# Reading a nanobody's interface with a DUF3574 protein

The target is a DUF3574 domain-containing protein: MKKNIYRILPVLFCIALASCATYQRSDLFFGRDIPDGGQVSEQQWKAFSDSVISHFFPEGYTEWNADGRWKDTKTKVTITEPTKVATFFGKPSKQRDVALDSIAQLYIRRFRQQSVLRSDSKTNVQFISKTQ

The starting nanobody, numbered sequentially along its chain, is: EVQLVESGGGLVQPGGSLTLSCAASGSTFSFDFMAWYRQAPGKKRELVAGIFRDGYTDYMDSVKGRFTISRDNAKNSVYLQMNSLRAEDTAVYYCAALYLGGNYAGFYWGQGTLVTVSS

Here is the predicted structure of the unmutated complex.
């Protein structure tokens, strides 16, 4: 009777604390090299970003340029690939997961990629507005 | 002009089944992605299921195992088989299609078909 109540109280306390909303940062890394040579052009990227990414995330996202780098284990040469990165902030949800996966799968198929790297992290988000 | 026309909505009892169909017209091209969205009263429109040109599919968890999306590339059509329907599946269902070609990408929407699940 008495000790079982105390076990329940700590669990409920933890659940209540865990109910505070947290945000997720997701990054998708879009390599721009195309098999058989060539690259995803800036115009092709703009069309993909403006239509596909904007469709799934009309609330907004941030994109930036990067270089992907790795060593080819067969040739021992360091490969550098121009890369677009899209960053998304939002609360975790299944709808969000499907959206991110759909964007990645569309890019892979359109530009014959092997994969799109997705990175997720827990984060805090605040819009800082102009003060008086 | 591309038009998407949904059909197959209606009233069905819980546990029942419906098949939604969507035919695209006015297009000389095949779509890279076709999908079904739904919108219940007072809620945001949400993606239910999507299917890629090569037949790869993706689903919301709440419909996995109950709904099956398919497409017929020759008929430029997409279908949603809905089984084991529940009251929470009540919504207007919208067909969507995406074309990715050249330096252009376009999303197209149907007008919607109502599905009501009620005893």
């Amino acid at each position: 009777m008495k000790k079982n109540i105390y076990r329940i109280l700590p669990v409920l306390f933890c659940i209540a604390l865990a109910s505070c909303a947290t945000y997720q940062r997701s990054d998708l890394f879009f390599g721009r090299d195309i098999p058989d040579g060539g690259q995803v052009s800036e115009q092709q990227w703009k069309a993909f970003s403006d239509s596909v990414i904007s469709h799934f995330f009309p609330e907004g996202y941030t994109e930036w340029n990067a270089d992907g780098r790795w060593k080819d284990t067969k040739t021992k040469v360091t490969i550098t690939e121009p890369t677009k990165v899209a960053t998304f902030f939002g609360k975790p949800s299944k709808q969000r997961d499907v959206a991110l996966d759909s964007i990645a799968q569309l890019y892979i198929r359109r530009f014959r990629q092997q994969s799109v790297l997705r990175s997720d992290s827990k984060t805090n988000v605040q819009f800082i507005s102009k003060t008086q | 002009e591309v038009q998407l026309v949904e059909s197959g909505g209606g009233l069905v009892q819980p546990g029942g089944s419906l098949t939604l169909s969507c035919a695209a017209s006015g297009s000389t091209f095949s779509f890279d992605f076709m999908a079904w969205y739904r919108q219940a009263p007072g809620k945001k429109r949400e993606l239910v299921a999507g299917i890629f040109r090569d037949g790869y599919t993706d689903y919301m968890d709440s419909v996995k195992g109950r709904f099956t999306i398919s497409r017929d590339n020759a008929k430029n059509s997409v279908y949603l088989q809905m089984n084991s329907l529940r009251a929470e599946d009540t919504a207007v269902y919208y067909c969507a299609a995406l074309y990715l070609g050249g330096n252009y990408a376009g999303f197209y929407w149907g007008q919607g078909t109502l599905v009501t699940v009620s005893s």

Every structure and binding change here is computed rather than measured, reflecting how a structure prediction model rates each variant's interface.

## Around the CDR loops

What does G to A at position 102, in the binder's CDR3, do? Predicted affinity stays about the same, so the starting design remains the incumbent. Neither version can be placed reliably on the target, which leaves no contacts to interpret.

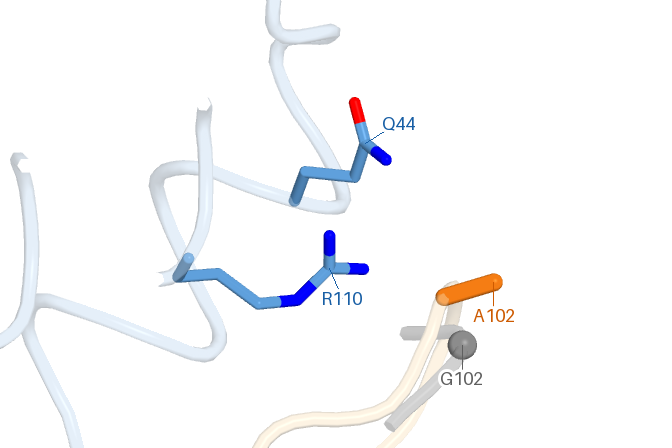
G to A at binder position 102, with the old residue in gray, the new in orange, and target Q44 and R110 in blue. Throughout, dashed lines are the polar contacts of just the one model drawn; a bond that most other predictions lack is treated as absent in the text.

How does D to L at position 54, in CDR2, fare? The mutation is disfavored by the calculation. It trades a negative charge for a hydrophobic side chain, but both poses are too uncertain to show why that matters.

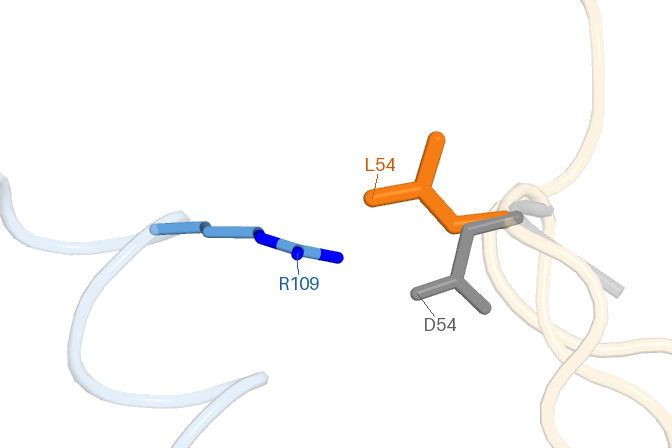
D to L at binder position 54 near target R109, with the old binder laid onto the new pose.

What about F to Y at position 33, in CDR1? This step is expected to enhance affinity and becomes the incumbent. The nanobody now has a well-defined pose, with its Y33 resting against target F56. Tyrosine keeps the aromatic ring and adds a hydroxyl, though without a reliable earlier pose the hydroxyl's role is unclear.

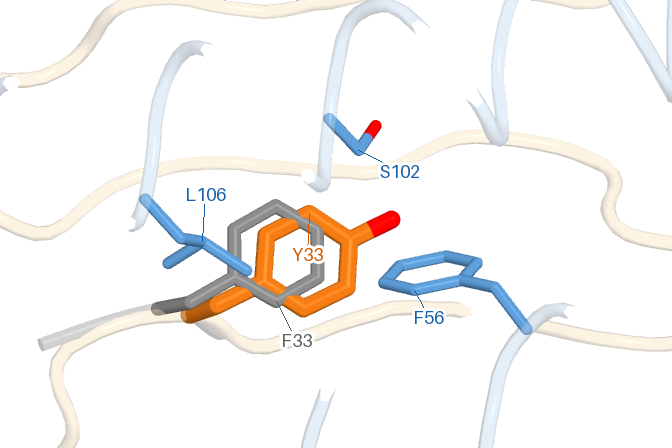
F to Y at binder position 33, with target F56, S102 and L106.

What follows from L to N at position 98, in CDR3? Predicted affinity is far lower. Binder L98 sits against target V52 and L106, whereas the asparagine variant has no dependable pose. A polar amide is probably a poor substitute for leucine on this hydrophobic patch.

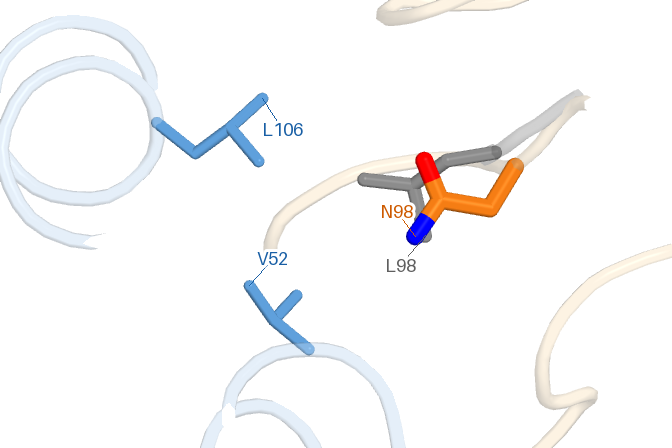
L to N at binder position 98, laid onto the earlier design's pose beside target V52 and L106.

Back in CDR1, how is D to W at position 32 received? It is strongly disfavored by the calculation. Binder D32 only grazes target L106, and with tryptophan the model can no longer place the nanobody with confidence. The large ring may not fit, although that faint contact cannot establish the cause.

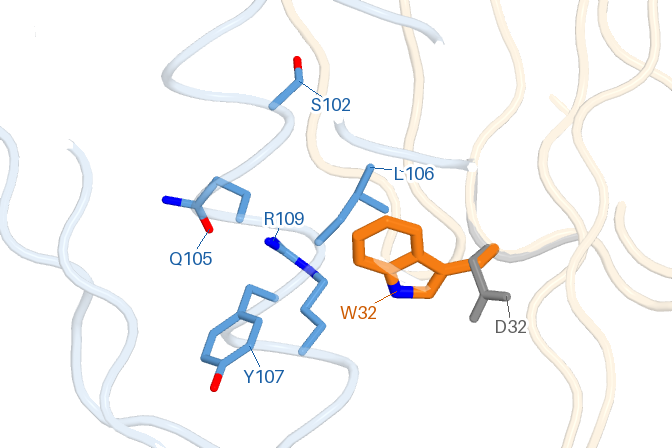
D to W at binder position 32, laid onto the earlier design's pose with target S102, Q105, L106, Y107 and R109.

## CDR2 and the helix it faces

What happens with D to V at position 58, in CDR2? Predicted affinity is much higher, and V58 joins Y33 in the incumbent. Both side chains lie against target V98, but the aspartate also holds its negative charge close to target D101. Valine keeps the packing without the charge, so relief of that repulsion is the likely explanation.

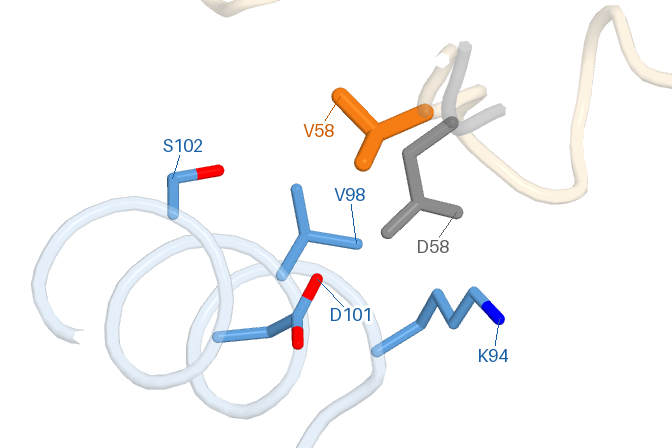
D to V at binder position 58, among target K94, V98, D101 and S102.

And V to R at position 58? The calculation has no clear preference, so valine stays. Arginine keeps the contact with target V98 and forms salt bridges to D97 and D101, while binder Y56 gains packing against target R109. However, the new positive charge lies near target K94, which may offset the gains. Together, these steps suggest that avoiding a negative charge here matters more than adding a positive one.

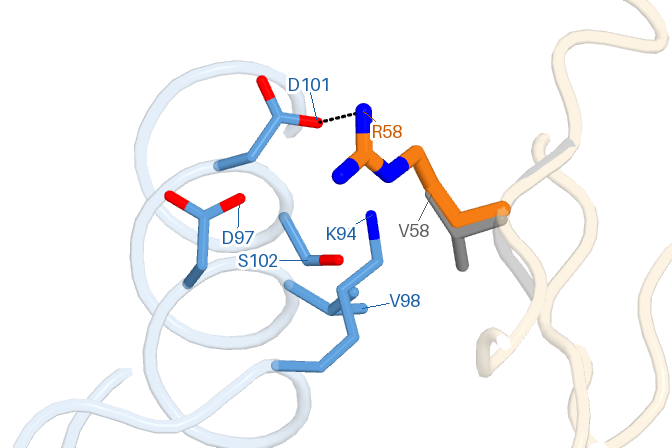
V to R at binder position 58, with target K94, D97, V98, D101 and S102.

Does Y to W at position 56, also in CDR2, make a difference? It is expected to reduce affinity. Binder Y56 hydrogen-bonds to target D101, while tryptophan leans on target Q105 instead. The bulkier ring's new packing apparently does not make up for replacing tyrosine.

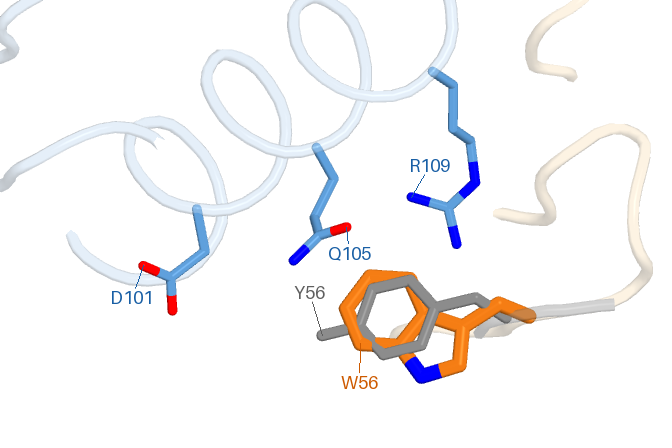
Y to W at binder position 56, beside target D101, Q105 and R109.

How about Y to Q at position 56? Predicted affinity is lower than the incumbent's, and tyrosine is kept. Glutamine exchanges the hydrogen bond to target D101 for one to target R109. Simply having a hydrogen bond at this position does not seem to decide the outcome.

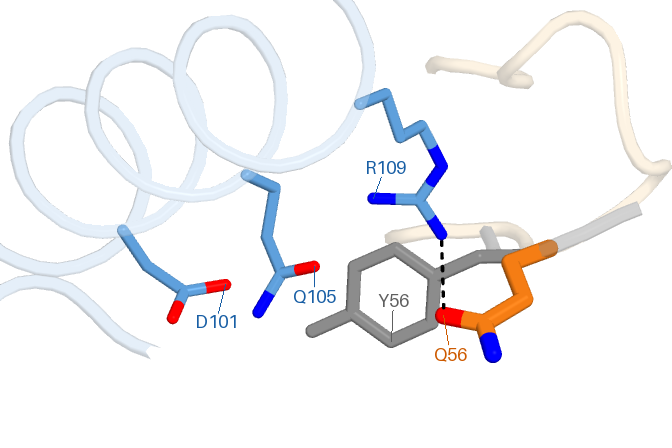
Y to Q at binder position 56, with target D101, Q105 and R109.

## Along CDR3

What is the effect of L to D at position 100? The mutation is expected to reduce affinity sharply. Binder L100 nestles among target F48, V52, L106 and R110, and aspartate retains only R110, now with a salt bridge. Elsewhere, binder N103 loses its hydrogen bond to target Q43, and binder Y56 gains contact with target R109. The ion pair probably cannot repay the loss of so much hydrophobic packing.

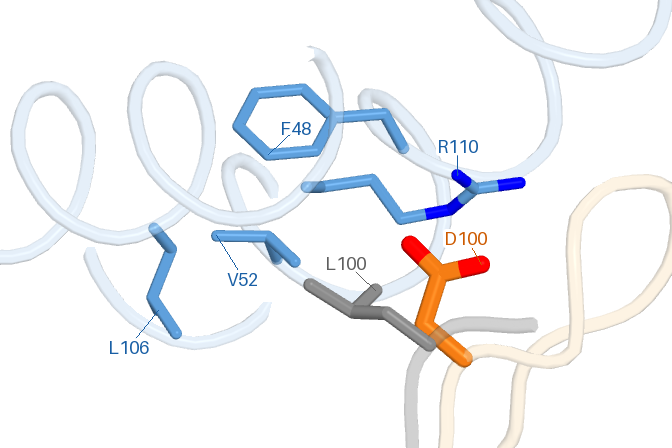
L to D at binder position 100, among target F48, V52, L106 and R110.

Where does N to V at position 103 lead? Predicted affinity is essentially unchanged, and the incumbent stands. Binder N103 touches and hydrogen-bonds to target Q43, while valine finds no lasting partner. A backbone hydrogen bond between binder A105 and target S51 disappears as another forms between binder L100 and target R110, so the loop may compensate by adjusting its grip.

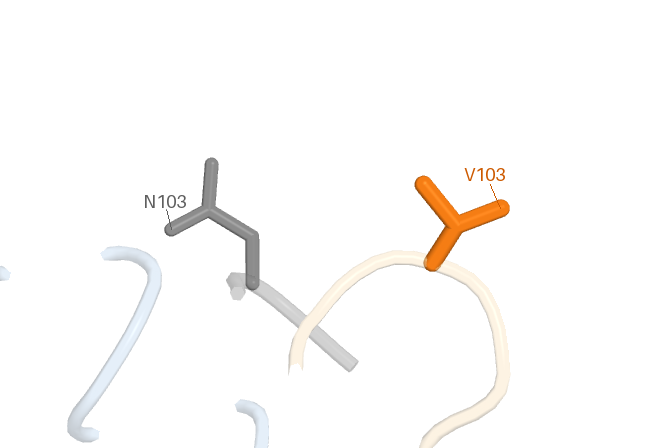
N to V at binder position 103, with the old binder laid onto the new pose.

What comes of F to D at position 107? It is favored by the calculation, and D107 is carried forward with Y33 and V58. Phenylalanine lies against target S51 and H55; aspartate stays against H55 and adds a hydrogen bond to it, a natural pairing of carboxylate and histidine.

The effects spread. Binder framework residue L47 gains a backbone hydrogen bond to target Q95 and packing against V98. Binder L98 exchanges its contact with target L106 for H55, and binder N103 loses its hydrogen bond to target Q43. The benefit may come from the new bond to H55, the wider adjustment, or both.

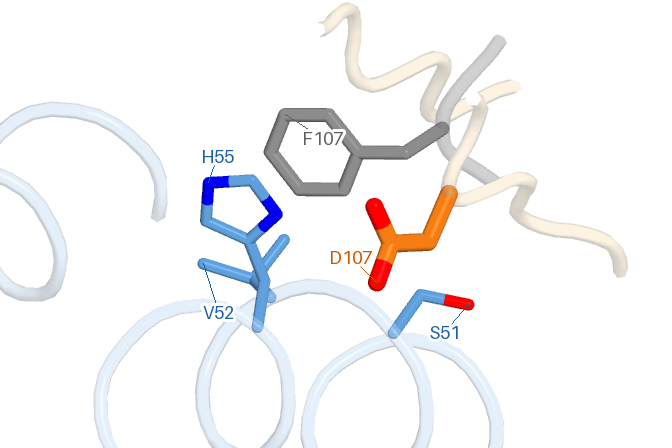
F to D at binder position 107, with target S51, V52 and H55.

How does G to Q at position 102 compare? The calculation rates it about level with the incumbent, so glycine stays. The backbone hydrogen bond to target R110 persists, and another forms to Q44. Binder G101 and N103 add backbone bonds to target R110 and Q43 respectively, and binder L100 touches target L106. A longer list of contacts need not mean higher predicted affinity.

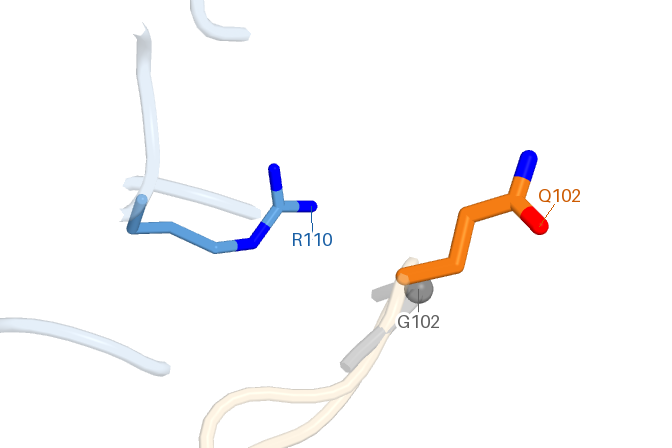
G to Q at binder position 102, beside target R110.

## Across CDR2 and CDR3

What does D to Y at position 54 bring? Predicted affinity hardly moves, and the mutation is not kept. Binder D54 lies against target R109 and forms a salt bridge with it; tyrosine preserves only the packing. Binder F52 and D61 lose packing with target R109 and K94 respectively, while binder L100 gains it with target L106. The salt bridge appears dispensable here, so its loss alone may not explain leucine's earlier result.

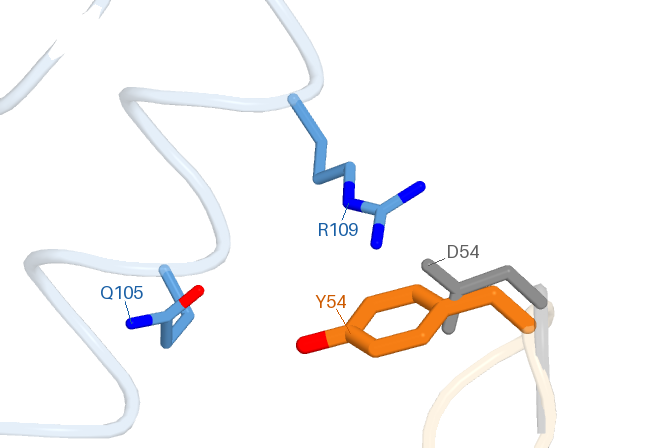
D to Y at binder position 54, with target Q105 and R109.

What about G to E at position 102? Affinity is expected to stay much the same, leaving the incumbent in place. Glutamate keeps the backbone hydrogen bond to target R110 and adds one to Q44, and binder G101 also bonds to R110. No salt bridge appears. Contact through the backbone would explain why the side chains tried here matter so little.

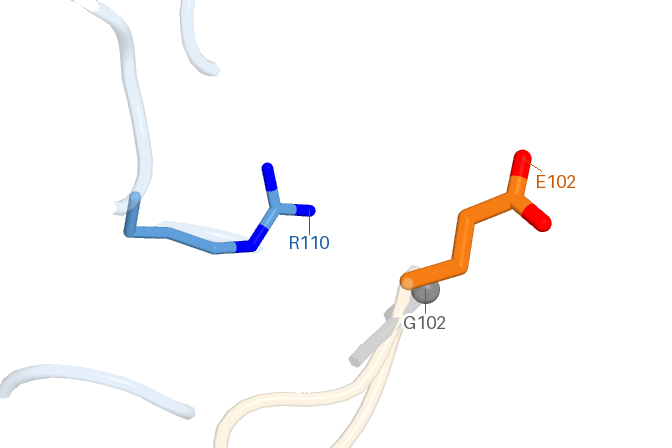
G to E at binder position 102, beside target R110.

How does D to I at position 107 turn out? Predicted affinity is lower, so aspartate remains. Isoleucine still touches target H55 but cannot hydrogen-bond through its side chain. Binder L47 loses its hold on target Q95 and V98, and binder L98 leaves H55, although binder L100 and N103 regain packing on target L106 and a hydrogen bond to Q43, respectively. With both phenylalanine and isoleucine behind aspartate, this spot seems to prefer a polar partner for H55.

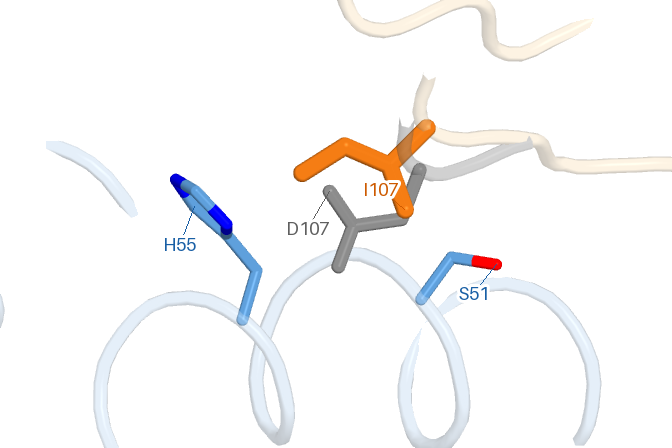
D to I at binder position 107, with target S51 and H55.

What happens with Y to T at position 56? The calculation finds little difference, and tyrosine stays. Binder Y56 hydrogen-bonds to target D101 and rests on R109, whereas threonine only brushes R109. Binder D61 also loses its salt bridge to target K94. The contacts do not explain why threonine is tolerated when tryptophan and glutamine, tried on an earlier incumbent, are not, but the bond to D101 appears inessential here.

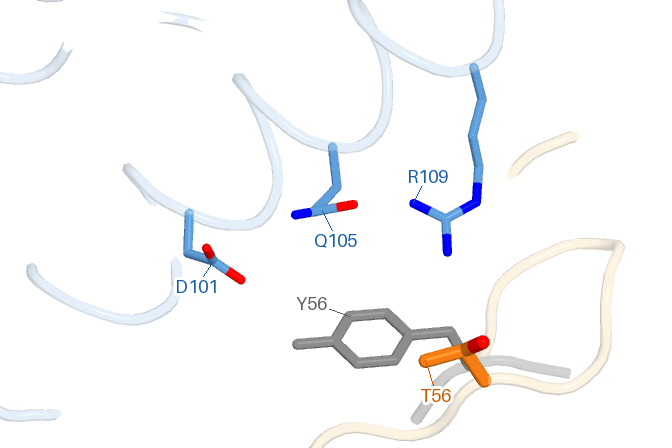
Y to T at binder position 56, with target D101, Q105 and R109.

Does Y to R at position 59, in CDR2, shift anything? Predicted affinity is about the same, and the incumbent is retained. Either side chain makes only glancing contact with target K94, suggesting a peripheral position. The salt bridge from binder D61 to K94 is again lost without evident cost.

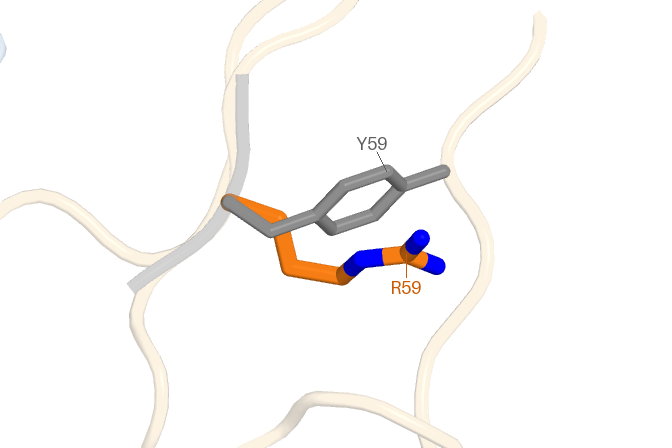
Y to R at binder position 59.

## The whole interface

The best design in the series carries F to Y at position 33, D to V at position 58 and F to D at position 107. Its predicted affinity is far higher than the starting design's, and its interface is modelled with confidence.

Its sequence is: EVQLVESGGGLVQPGGSLTLSCAASGSTFSFDYMAWYRQAPGKKRELVAGIFRDGYTVYMDSVKGRFTISRDNAKNSVYLQMNSLRAEDTAVYYCAALYLGGNYAGDYWGQGTLVTVSS

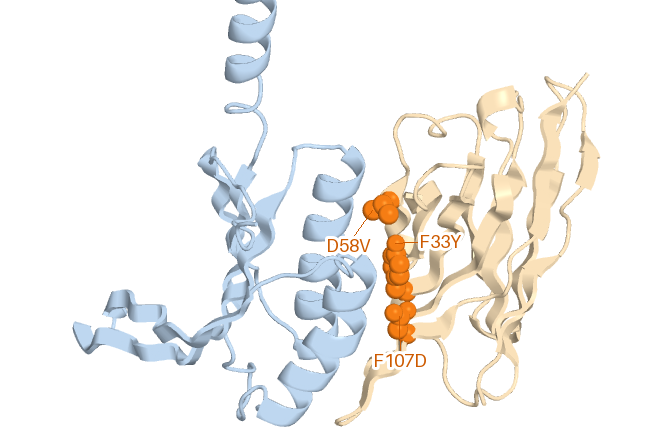
The whole final complex, with the target in pale blue, the binder in pale orange and side chains that differ from the start as orange spheres.

The predictions favor a binder that covers the hydrophobic surface of the target's helices. Binder Y33 meets target F56 and L106, binder L98 meets V52, H55 and F56, and binder L100 meets F48, V52 and R110. Tyrosine is preferred to phenylalanine at position 33, and both leucines appear to need their nonpolar character.

Around that core, the calculation favors valine or arginine at binder position 58, covering target V98 without repelling D101. At position 107 it favors aspartate, which hydrogen-bonds to target H55 beside the binder's framework residues Y37 and W109. Those framework residues, like binder L47, F52 and M60, make contacts whose importance is untested. Binder positions 59, 102 and 103 tolerate the mutations tried, while 54 and 56 accept only some.

The choices to avoid, by these predictions, are chiefly polar or charged replacements for binder L98 and L100, tryptophan at 32 and a negative charge at 58. Hydrophobic side chains at 107, leucine at 54, and tryptophan or glutamine at 56 are also disfavored.